Researcher: The target is a cupin-domain protein from Hyphomicrobiales, annotated as an (S)-ureidoglycine aminohydrolase. The binder is a nanobody, numbered sequentially rather than by an antibody scheme.

Target: MADIATPAVHSLRLQSSLKIGDGTPTGADNLYTDPAGELSVGYWVSDVTSMPVNYTEDEVCVILEGRVRLTAADGASETYGPGDHFFIPSGFSGTWETLEPIRKLYVIREKLTV

Starting nanobody: QVQLVESGGGLVQVGGSLRLSCVVSGSTFNPFKMGWYRQAPGKRREMVADIFIDGITVYAGSVKGRFTISRDNAKKTSYLQMNNVKPEDTGVYYCRLGFSMSYWGQGTQVTVSS

Co-folded model of the target and the binder:
């Protein structure tokens, strides 16, 4: 049995087994959340859809498959596809529009002390 | 359009139990993270418990072992079972959707009487 108090580097091997493109609803393969609940790492998938977003956390996204358009509240938009990576800061509000069934790696940080 | 409705708050004696519920309406997808926060008089809002779409749970140290968070993805509902309550558990309990969907409920008062 591995020593839980001394994590090894290989315990951070990030691989997603989630399916995309078959009507499967939004899903996540969350691989790590720290004990304080402030840092999460994993994979997120979605079929073609549009959802409003309002971030109180910081998020780094790496798009592995698919395509997304992010539109800010002021109407500015950007589209991201495979290989693109971007940062969504706390306070961002707008629309996440999945244009093609998507898989992303996420790193999410939310400071819970205010 | 998304609305969070808390219920189950009220007066409870020290050592007693209370169950809070939060129903999410107006959303067509399951929230990645559902959580409970609380604010005691004169204090900042603090995390109590989070539950991720894959069932992983995170608790504040002050409630670990006494509170249990759960969710029913079909009903888009989260539950907070509060056992062995203490005076310091008194406060307004807020349901929250996290991770890009930062919506808050109106809050439900929990008062622990000695």
């Amino acid at each position: 049995m591995a020593d839980i108090a001394t994590p090894a580097v290989h315990s951070l091997r990030l691989q997603s087994s989630l399916k995309i493109g078959d009507g499967t609803p939004t899903g996540a393969d969350n691989l790590y959340t720290d004990p304080a609940g402030e840092l999460s790492v994993g994979y997120w998938v979605s079929d073609v859809t549009s959802m409003p977003v309002n971030y109180t956390e910081d998020e780094v996204c790496v798009i592995l498959e698919g395509r997304v358009r992010l539109t800010a509240a002021d109407g500015a938009s950007e589209t991201y596809g495979p290989g693109d990576h971007f940062f969504i800061p706390s306070g961002f509000s707008g629309t996440w529009e999945t244009l093609e069934p998507i898989r992303k790696l996420y790193v999410i940080r939310e400071k819970l002390t205010v | 359009q998304v609305q969070l409705v808390e219920s189950g708050g009220g007066l409870v004696q020290v050592g007693g139990s209370l169950r809070l519920s939060c129903v999410v309406s107006g959303s067509t997808f399951n929230p990645f993270k559902m959580g409970w926060y609380r604010q005691a008089p004169g204090k900042r809002r603090e995390m109590v418990a989070d539950i991720f779409i894959d069932g992983i749970t995170v608790y504040a140290g002050s409630v670990k072992g006494r509170f249990t968070i759960s969710r029913d993805n079909a009903k888009k509902t989260s539950y907070l079972q509060m056992n062995n309550v203490k005076p310091e558990d008194t406060g307004v309990y807020y349901c929250r959707l996290g991770f890009s969907m930062s919506y808050w409920g109106q809050g439900t008062q929990v008062t622990v009487s000695s």

Where is the site?

Modeller: It spans target strands bearing W44, M51, W96 and Y106, and loops including V53 to E57 and the stretch around E110. All structures and outcomes here are computed, with no measurements behind them. The starting nanobody has no reliable pose.

Researcher: So no old contacts are known. Are K33R in CDR1, with F52Y and V58T in CDR2, predicted to outperform the start?

Modeller: No, they underperform. The pose stays uncertain, so contacts cannot explain why.

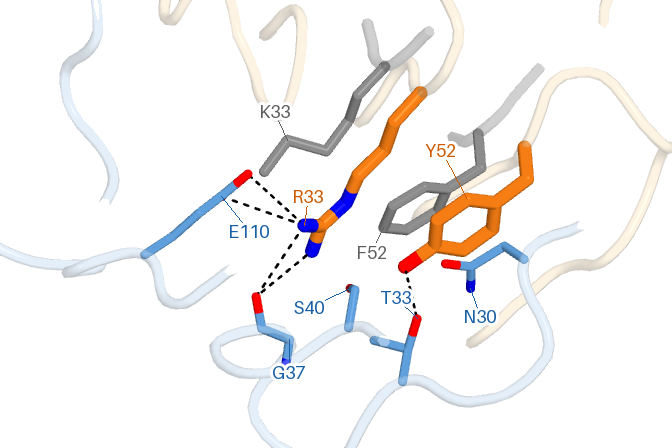
F52Y and K33R near target N30, T33 and G37, with old side chains gray, new ones orange and target residues blue. In every panel, a dashed line is a polar contact in that particular model; the discussion ignores those that don't recur across predictions.

Researcher: Characterise the effect of G98R in CDR3.

Modeller: Unfavourable: predicted binding suffers, again without a dependable pose.

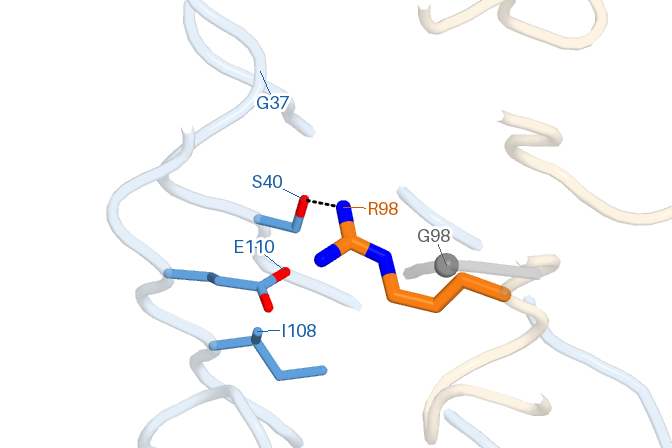
G98R near target I108 and E110, with the old binder overlaid on the new pose.

Researcher: I need something at least as good as the start. Does F32L in CDR1, with S100D in CDR3, clear that bar?

Modeller: No, it is predicted to fall short, and no trustworthy interface emerges.

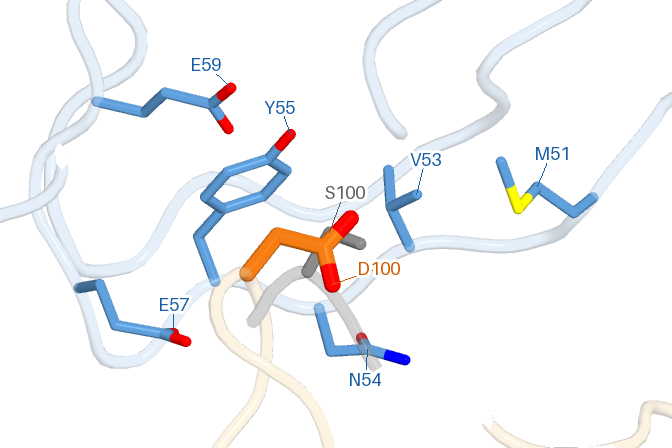
S100D near target V53, Y55 and E57.

Researcher: Would S102A, in CDR3, lose grip?

Modeller: No, its modelled grip stays about the same, with placement still unresolved. We keep the start.

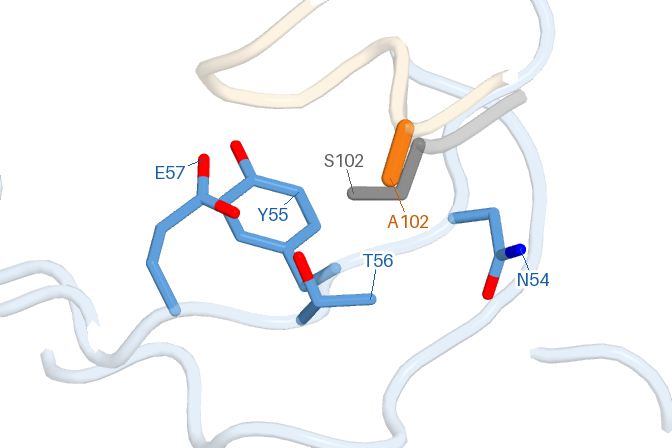
S102A near target N54 and T56.

Researcher: Does N30V in CDR1, with S100M, favour or disfavour binding?

Modeller: It strongly favours predicted binding and becomes the best design so far. A pose emerges with binder M100 against target W44, M51, V53, Y55 and W96, its backbone hydrogen-bonding to target N54 and E57. Flexible, nonpolar methionine suits that hydrophobic pocket. Binder V30 makes no lasting contact, so methionine is the likelier cause, though this round cannot separate them.

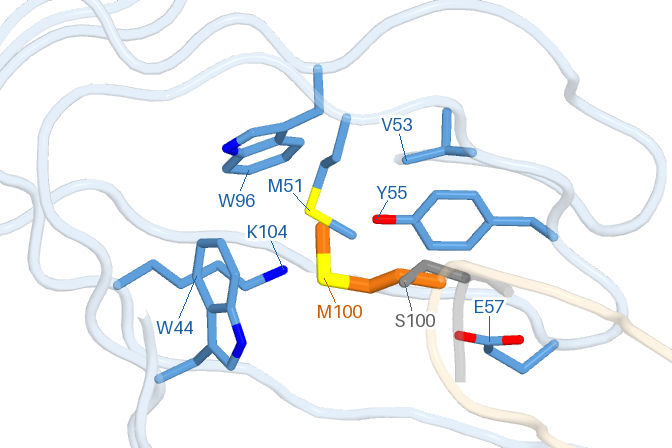
S100M among target W44, M51, V53, Y55 and W96.

Researcher: Binder R96, in CDR3, hydrogen-bonds to target T56 and forms a salt bridge with E110. Does R96Y outperform the best design so far?

Modeller: No, it is predicted to underperform. Tyrosine keeps neither contact, although binder S102 now meets target N54. Losing the charge pair probably matters.

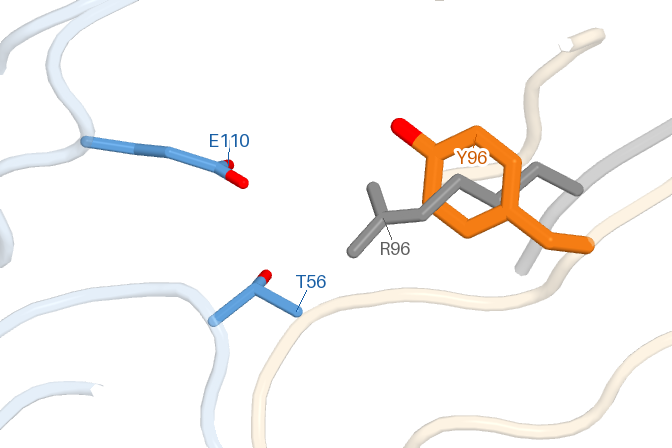
R96Y near target T56 and E110.

Researcher: Binder F29 grazes target T26, and F99 rests against target W44, Y106 and I108. What do F29I and F99W do?

Modeller: Predicted binding suffers. Yet I29 reaches target M51, W99 keeps the old partners while touching E57 and hydrogen-bonding to E59, and binder S102 gains hydrogen bonds. These contacts do not explain the loss.

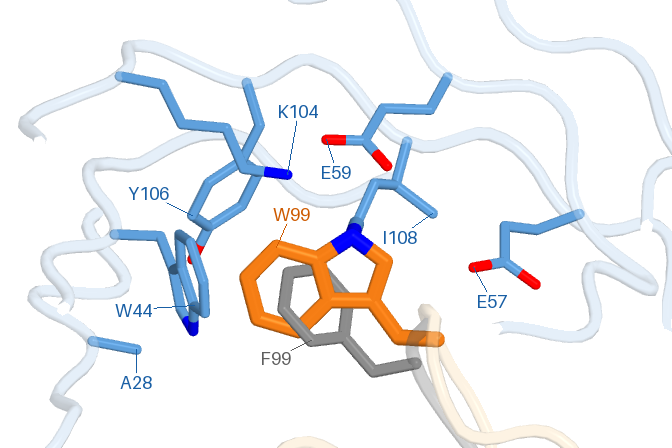
F99W near target W44, E59, Y106 and I108.

Researcher: Binder I53, in CDR2, brushes target A28. Does I53W at least match the best design so far?

Modeller: No, it falls short in the prediction. Tryptophan reaches target G21 and binder S102 bonds to target N54, but binder M47, V58 and F99 lose target L112, G37 and W44, respectively. The bulky ring may unsettle the wider fit.

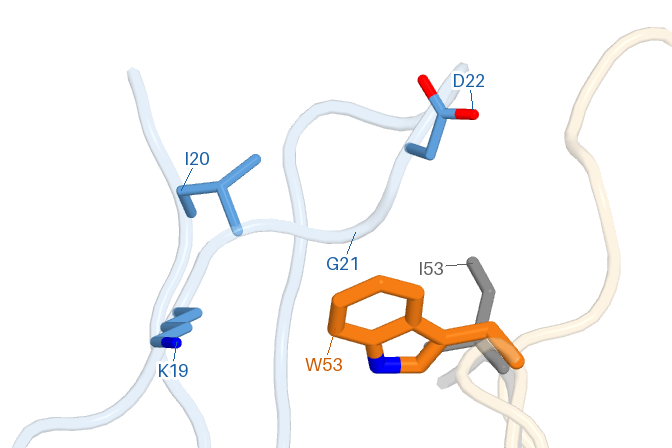
I53W near target G21, with the old binder overlaid on the new pose.

Researcher: Binder I56 has no stable contact, M100 fills the pocket, and M101 skims target M51 and N54. Would I56V, M100G and M101S loosen the grip?

Modeller: Yes, greatly, as modelled. The pose shifts, V56 and S101 make no lasting contact, and G100 keeps only a backbone bond to target E57. The emptied pocket is the likeliest cause.

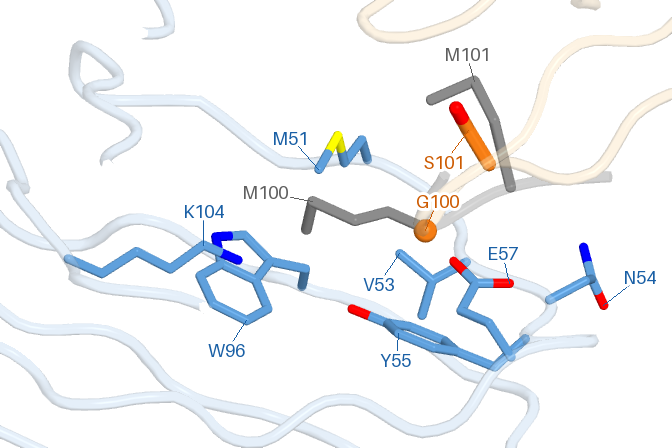
M100G and M101S near target M51, V53 and Y55.

Researcher: Binder R96 holds target T56 and E110, F99 meets W44, Y106 and I108, and Y103 grazes P52. Comment on R96E, F99L and Y103R.

Modeller: They strongly disfavour predicted binding, leaving no reliable pose. Glutamate could repel target E110, but the replacements cannot be judged separately.

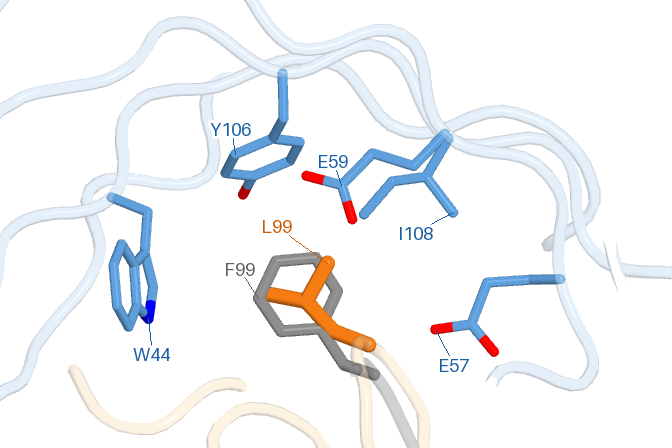
F99L near target W44, Y106 and I108.

Researcher: Binder F52 lies against target T33. Does F52S, with R96P at the salt bridge, outperform the best design so far?

Modeller: No, it is predicted to do far worse, and the pose becomes uncertain. Serine removes an aromatic surface, while proline removes the charge and constrains the backbone. Either could contribute.

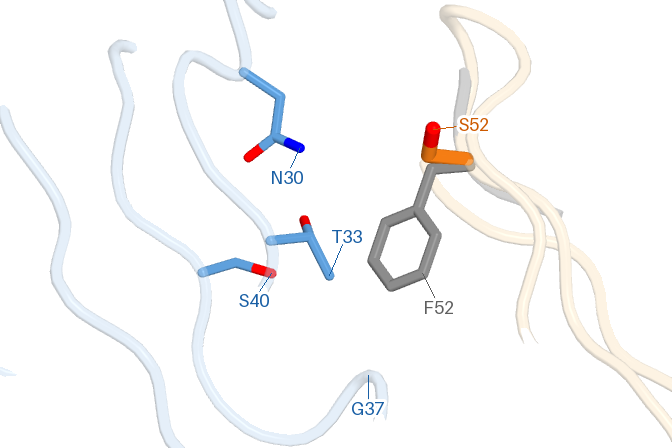
F52S near target N30 and T33, with the variant overlaid on the earlier pose.

Researcher: Binder D54, in CDR2, brushes target N30. Characterise D54N combined with M100G in the pocket and M101S beside it.

Modeller: Very unfavourable: predicted binding suffers and no dependable pose remains. Once more, the pocket's occupant is gone.

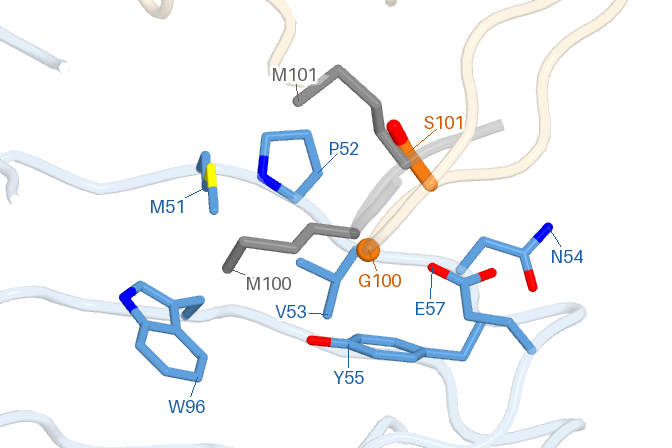
M100G and M101S near target M51, V53 and W96.

Researcher: Does D54N alone, changing that light contact with target N30, match the best design so far?

Modeller: Yes, and surpasses it in the prediction, so we carry it forward. Binder N54 lies against target G27 and hydrogen-bonds to the A28 backbone. The pose shifts, moving binder F32 from target A28, N30 and Y106 onto T26, W44 and M51. A neutral amide, able to donate hydrogen bonds, plausibly suits this strand better than aspartate. The previous round's loss therefore points to the lost methionines.

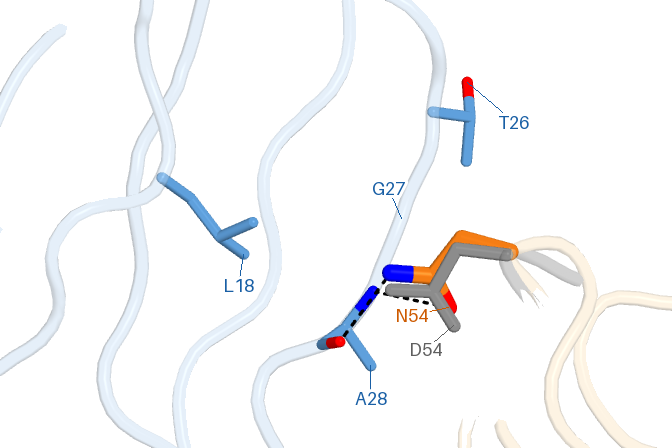
D54N near target G27 and A28, with the old binder overlaid on the new pose.

Researcher: Binder G98 has no persistent target contact. Would G98N lose grip?

Modeller: Yes, its modelled grip loosens greatly. Asparagine hydrogen-bonds to target T56, but the pose shifts and binder F32 loses target T26, W44 and M51. Glycine may allow a loop shape that side chains hinder.

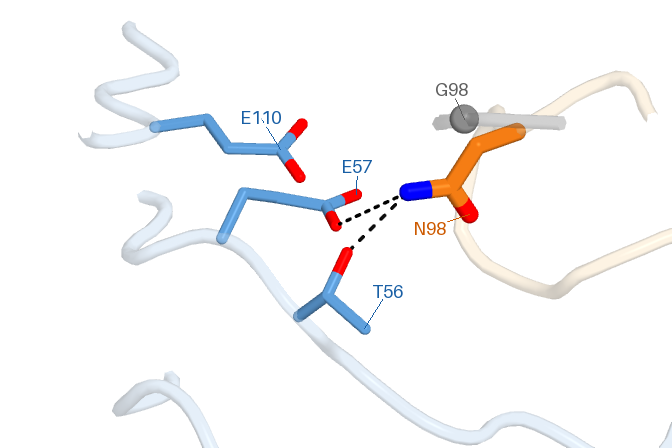
G98N near target T56 and E57.

Researcher: Binder M101 lightly touches target P52 and N54. Does M101T, with G98N at that same glycine, favour binding?

Modeller: The pair disfavours predicted binding, though less than G98N alone. T101 rests on target V53 and N54, hydrogen-bonding to the latter, which may partly compensate. N98 only grazes target T56 and E57, and binder F32 is displaced again.

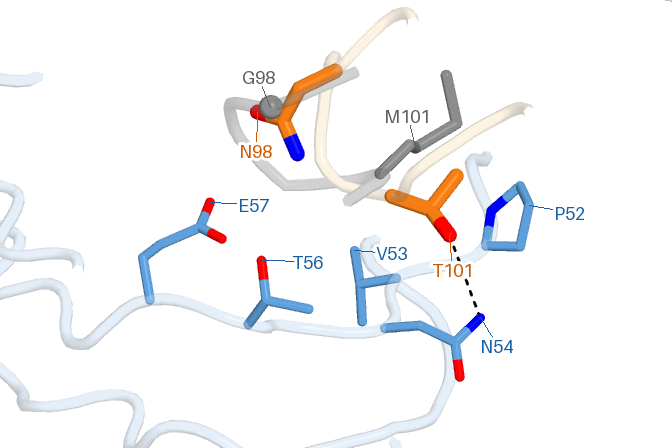
M101T and G98N near target V53, N54 and T56.

Researcher: Binder F29 now covers target M51 and P52, I56 brushes A28, and G98 remains free. Do F29Q, I56V and G98N outperform the best design so far?

Modeller: No, they are predicted to fall far behind. Q29 keeps target M51 and bonds to the S50 backbone, but loses P52. V56 still brushes target A28, and N98 skims E57 and E110. G98N alone could account for a loss this large.

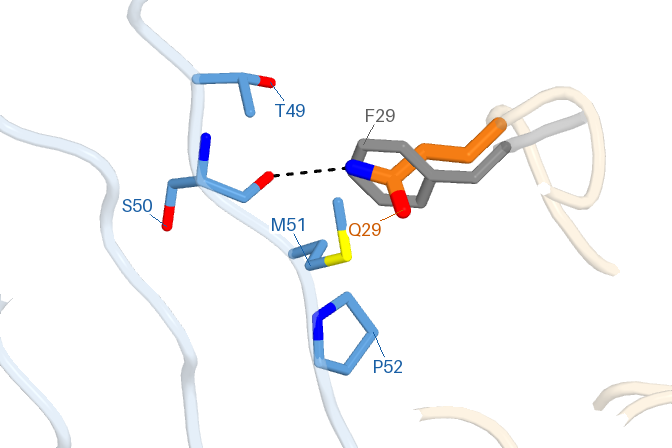
F29Q near target S50, M51 and P52.

Researcher: Characterise M100G alone, at the residue occupying the target's W44, M51, V53, Y55 and W96 pocket.

Modeller: Very unfavourable: predicted binding suffers and the pose becomes unreliable. This isolates binder M100 and supports its role as an anchor.

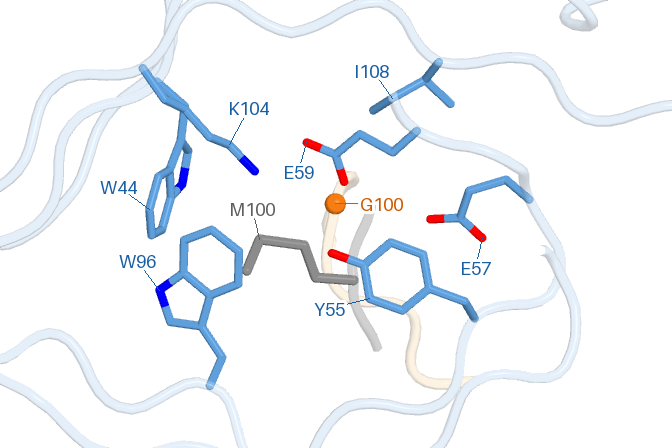
M100G near target W44, Y55 and W96.

Researcher: Does G98I, at the contact-free glycine, with M100G in the pocket, match the best design so far?

Modeller: No, it is predicted to fall far short. In a different pose, I98 grazes target E110 and the G100 backbone bonds to target K104. A nearby hydrophobic side chain apparently cannot stand in for methionine.

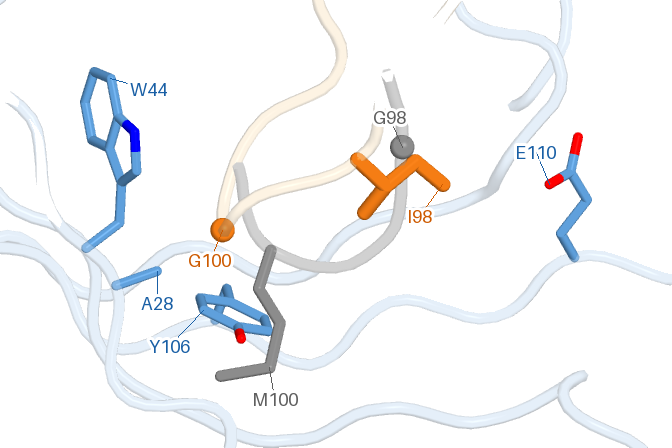
M100G and G98I near target W44, Y106 and E110, with the old binder overlaid on the new pose.

Researcher: Binder F32 contacts target T26, W44 and M51, R96 holds T56 and E110, and M101 skims P52 and N54. Would F32V, R96K and M101W lose grip?

Modeller: No, the modelled grip tightens, and we keep them. K96 preserves the hydrogen bond and salt bridge while also lying against target E110. W101 covers target P52 and V53, whereas V32 only brushes W44 and M51. Tryptophan's broad ring may help, but no replacement is isolated.

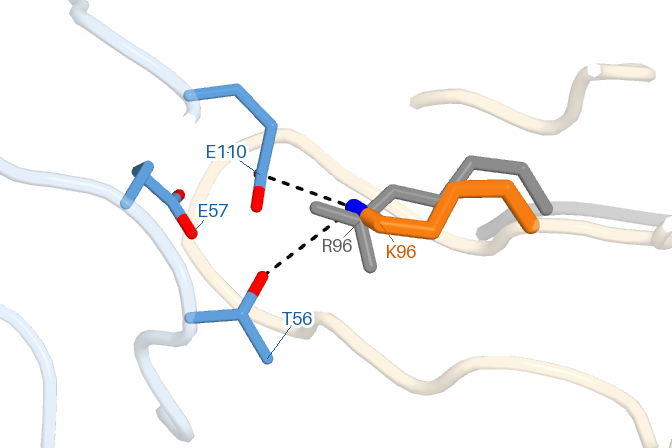
R96K near target T56 and E110.

Researcher: Which design is best overall?

Modeller: That one, carrying N30V, F32V, D54N, R96K, S100M and M101W. Its interface is confidently modelled, and its predicted binding is far better than the start's.

Final nanobody: QVQLVESGGGLVQVGGSLRLSCVVSGSTFVPVKMGWYRQAPGKRREMVADIFINGITVYAGSVKGRFTISRDNAKKTSYLQMNNVKPEDTGVYYCKLGFMWSYWGQGTQVTVSS

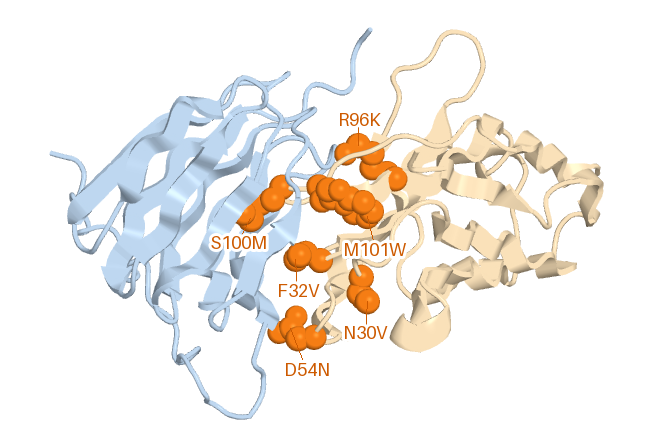
The final complex, with the target pale blue, the binder pale orange and side chains differing from the start as orange spheres.

Researcher: What does this target want from a binder?

Modeller: The predictions favour a CDR3 anchored by methionine at binder 100, filling the hydrophobic pocket while its backbone bonds to the target's loop. They also favour a positive side chain at binder 96, facing target E110, and neutral asparagine at binder 54, beside the target A28 backbone.

Binder F99 against target W44, Y106 and I108, and W101 over target P52 and V53, add aromatic packing, though neither is tested alone. Binder S102 adds hydrogen bonds, while framework Y37 and W104 meet target L112 and binder R44 pairs with target E38.

The predictions argue against emptying the pocket, removing the positive charge at binder 96, replacing binder G98 or putting tryptophan at binder 53. An extra hydrogen bond is no guarantee of improvement when the surrounding packing is lost.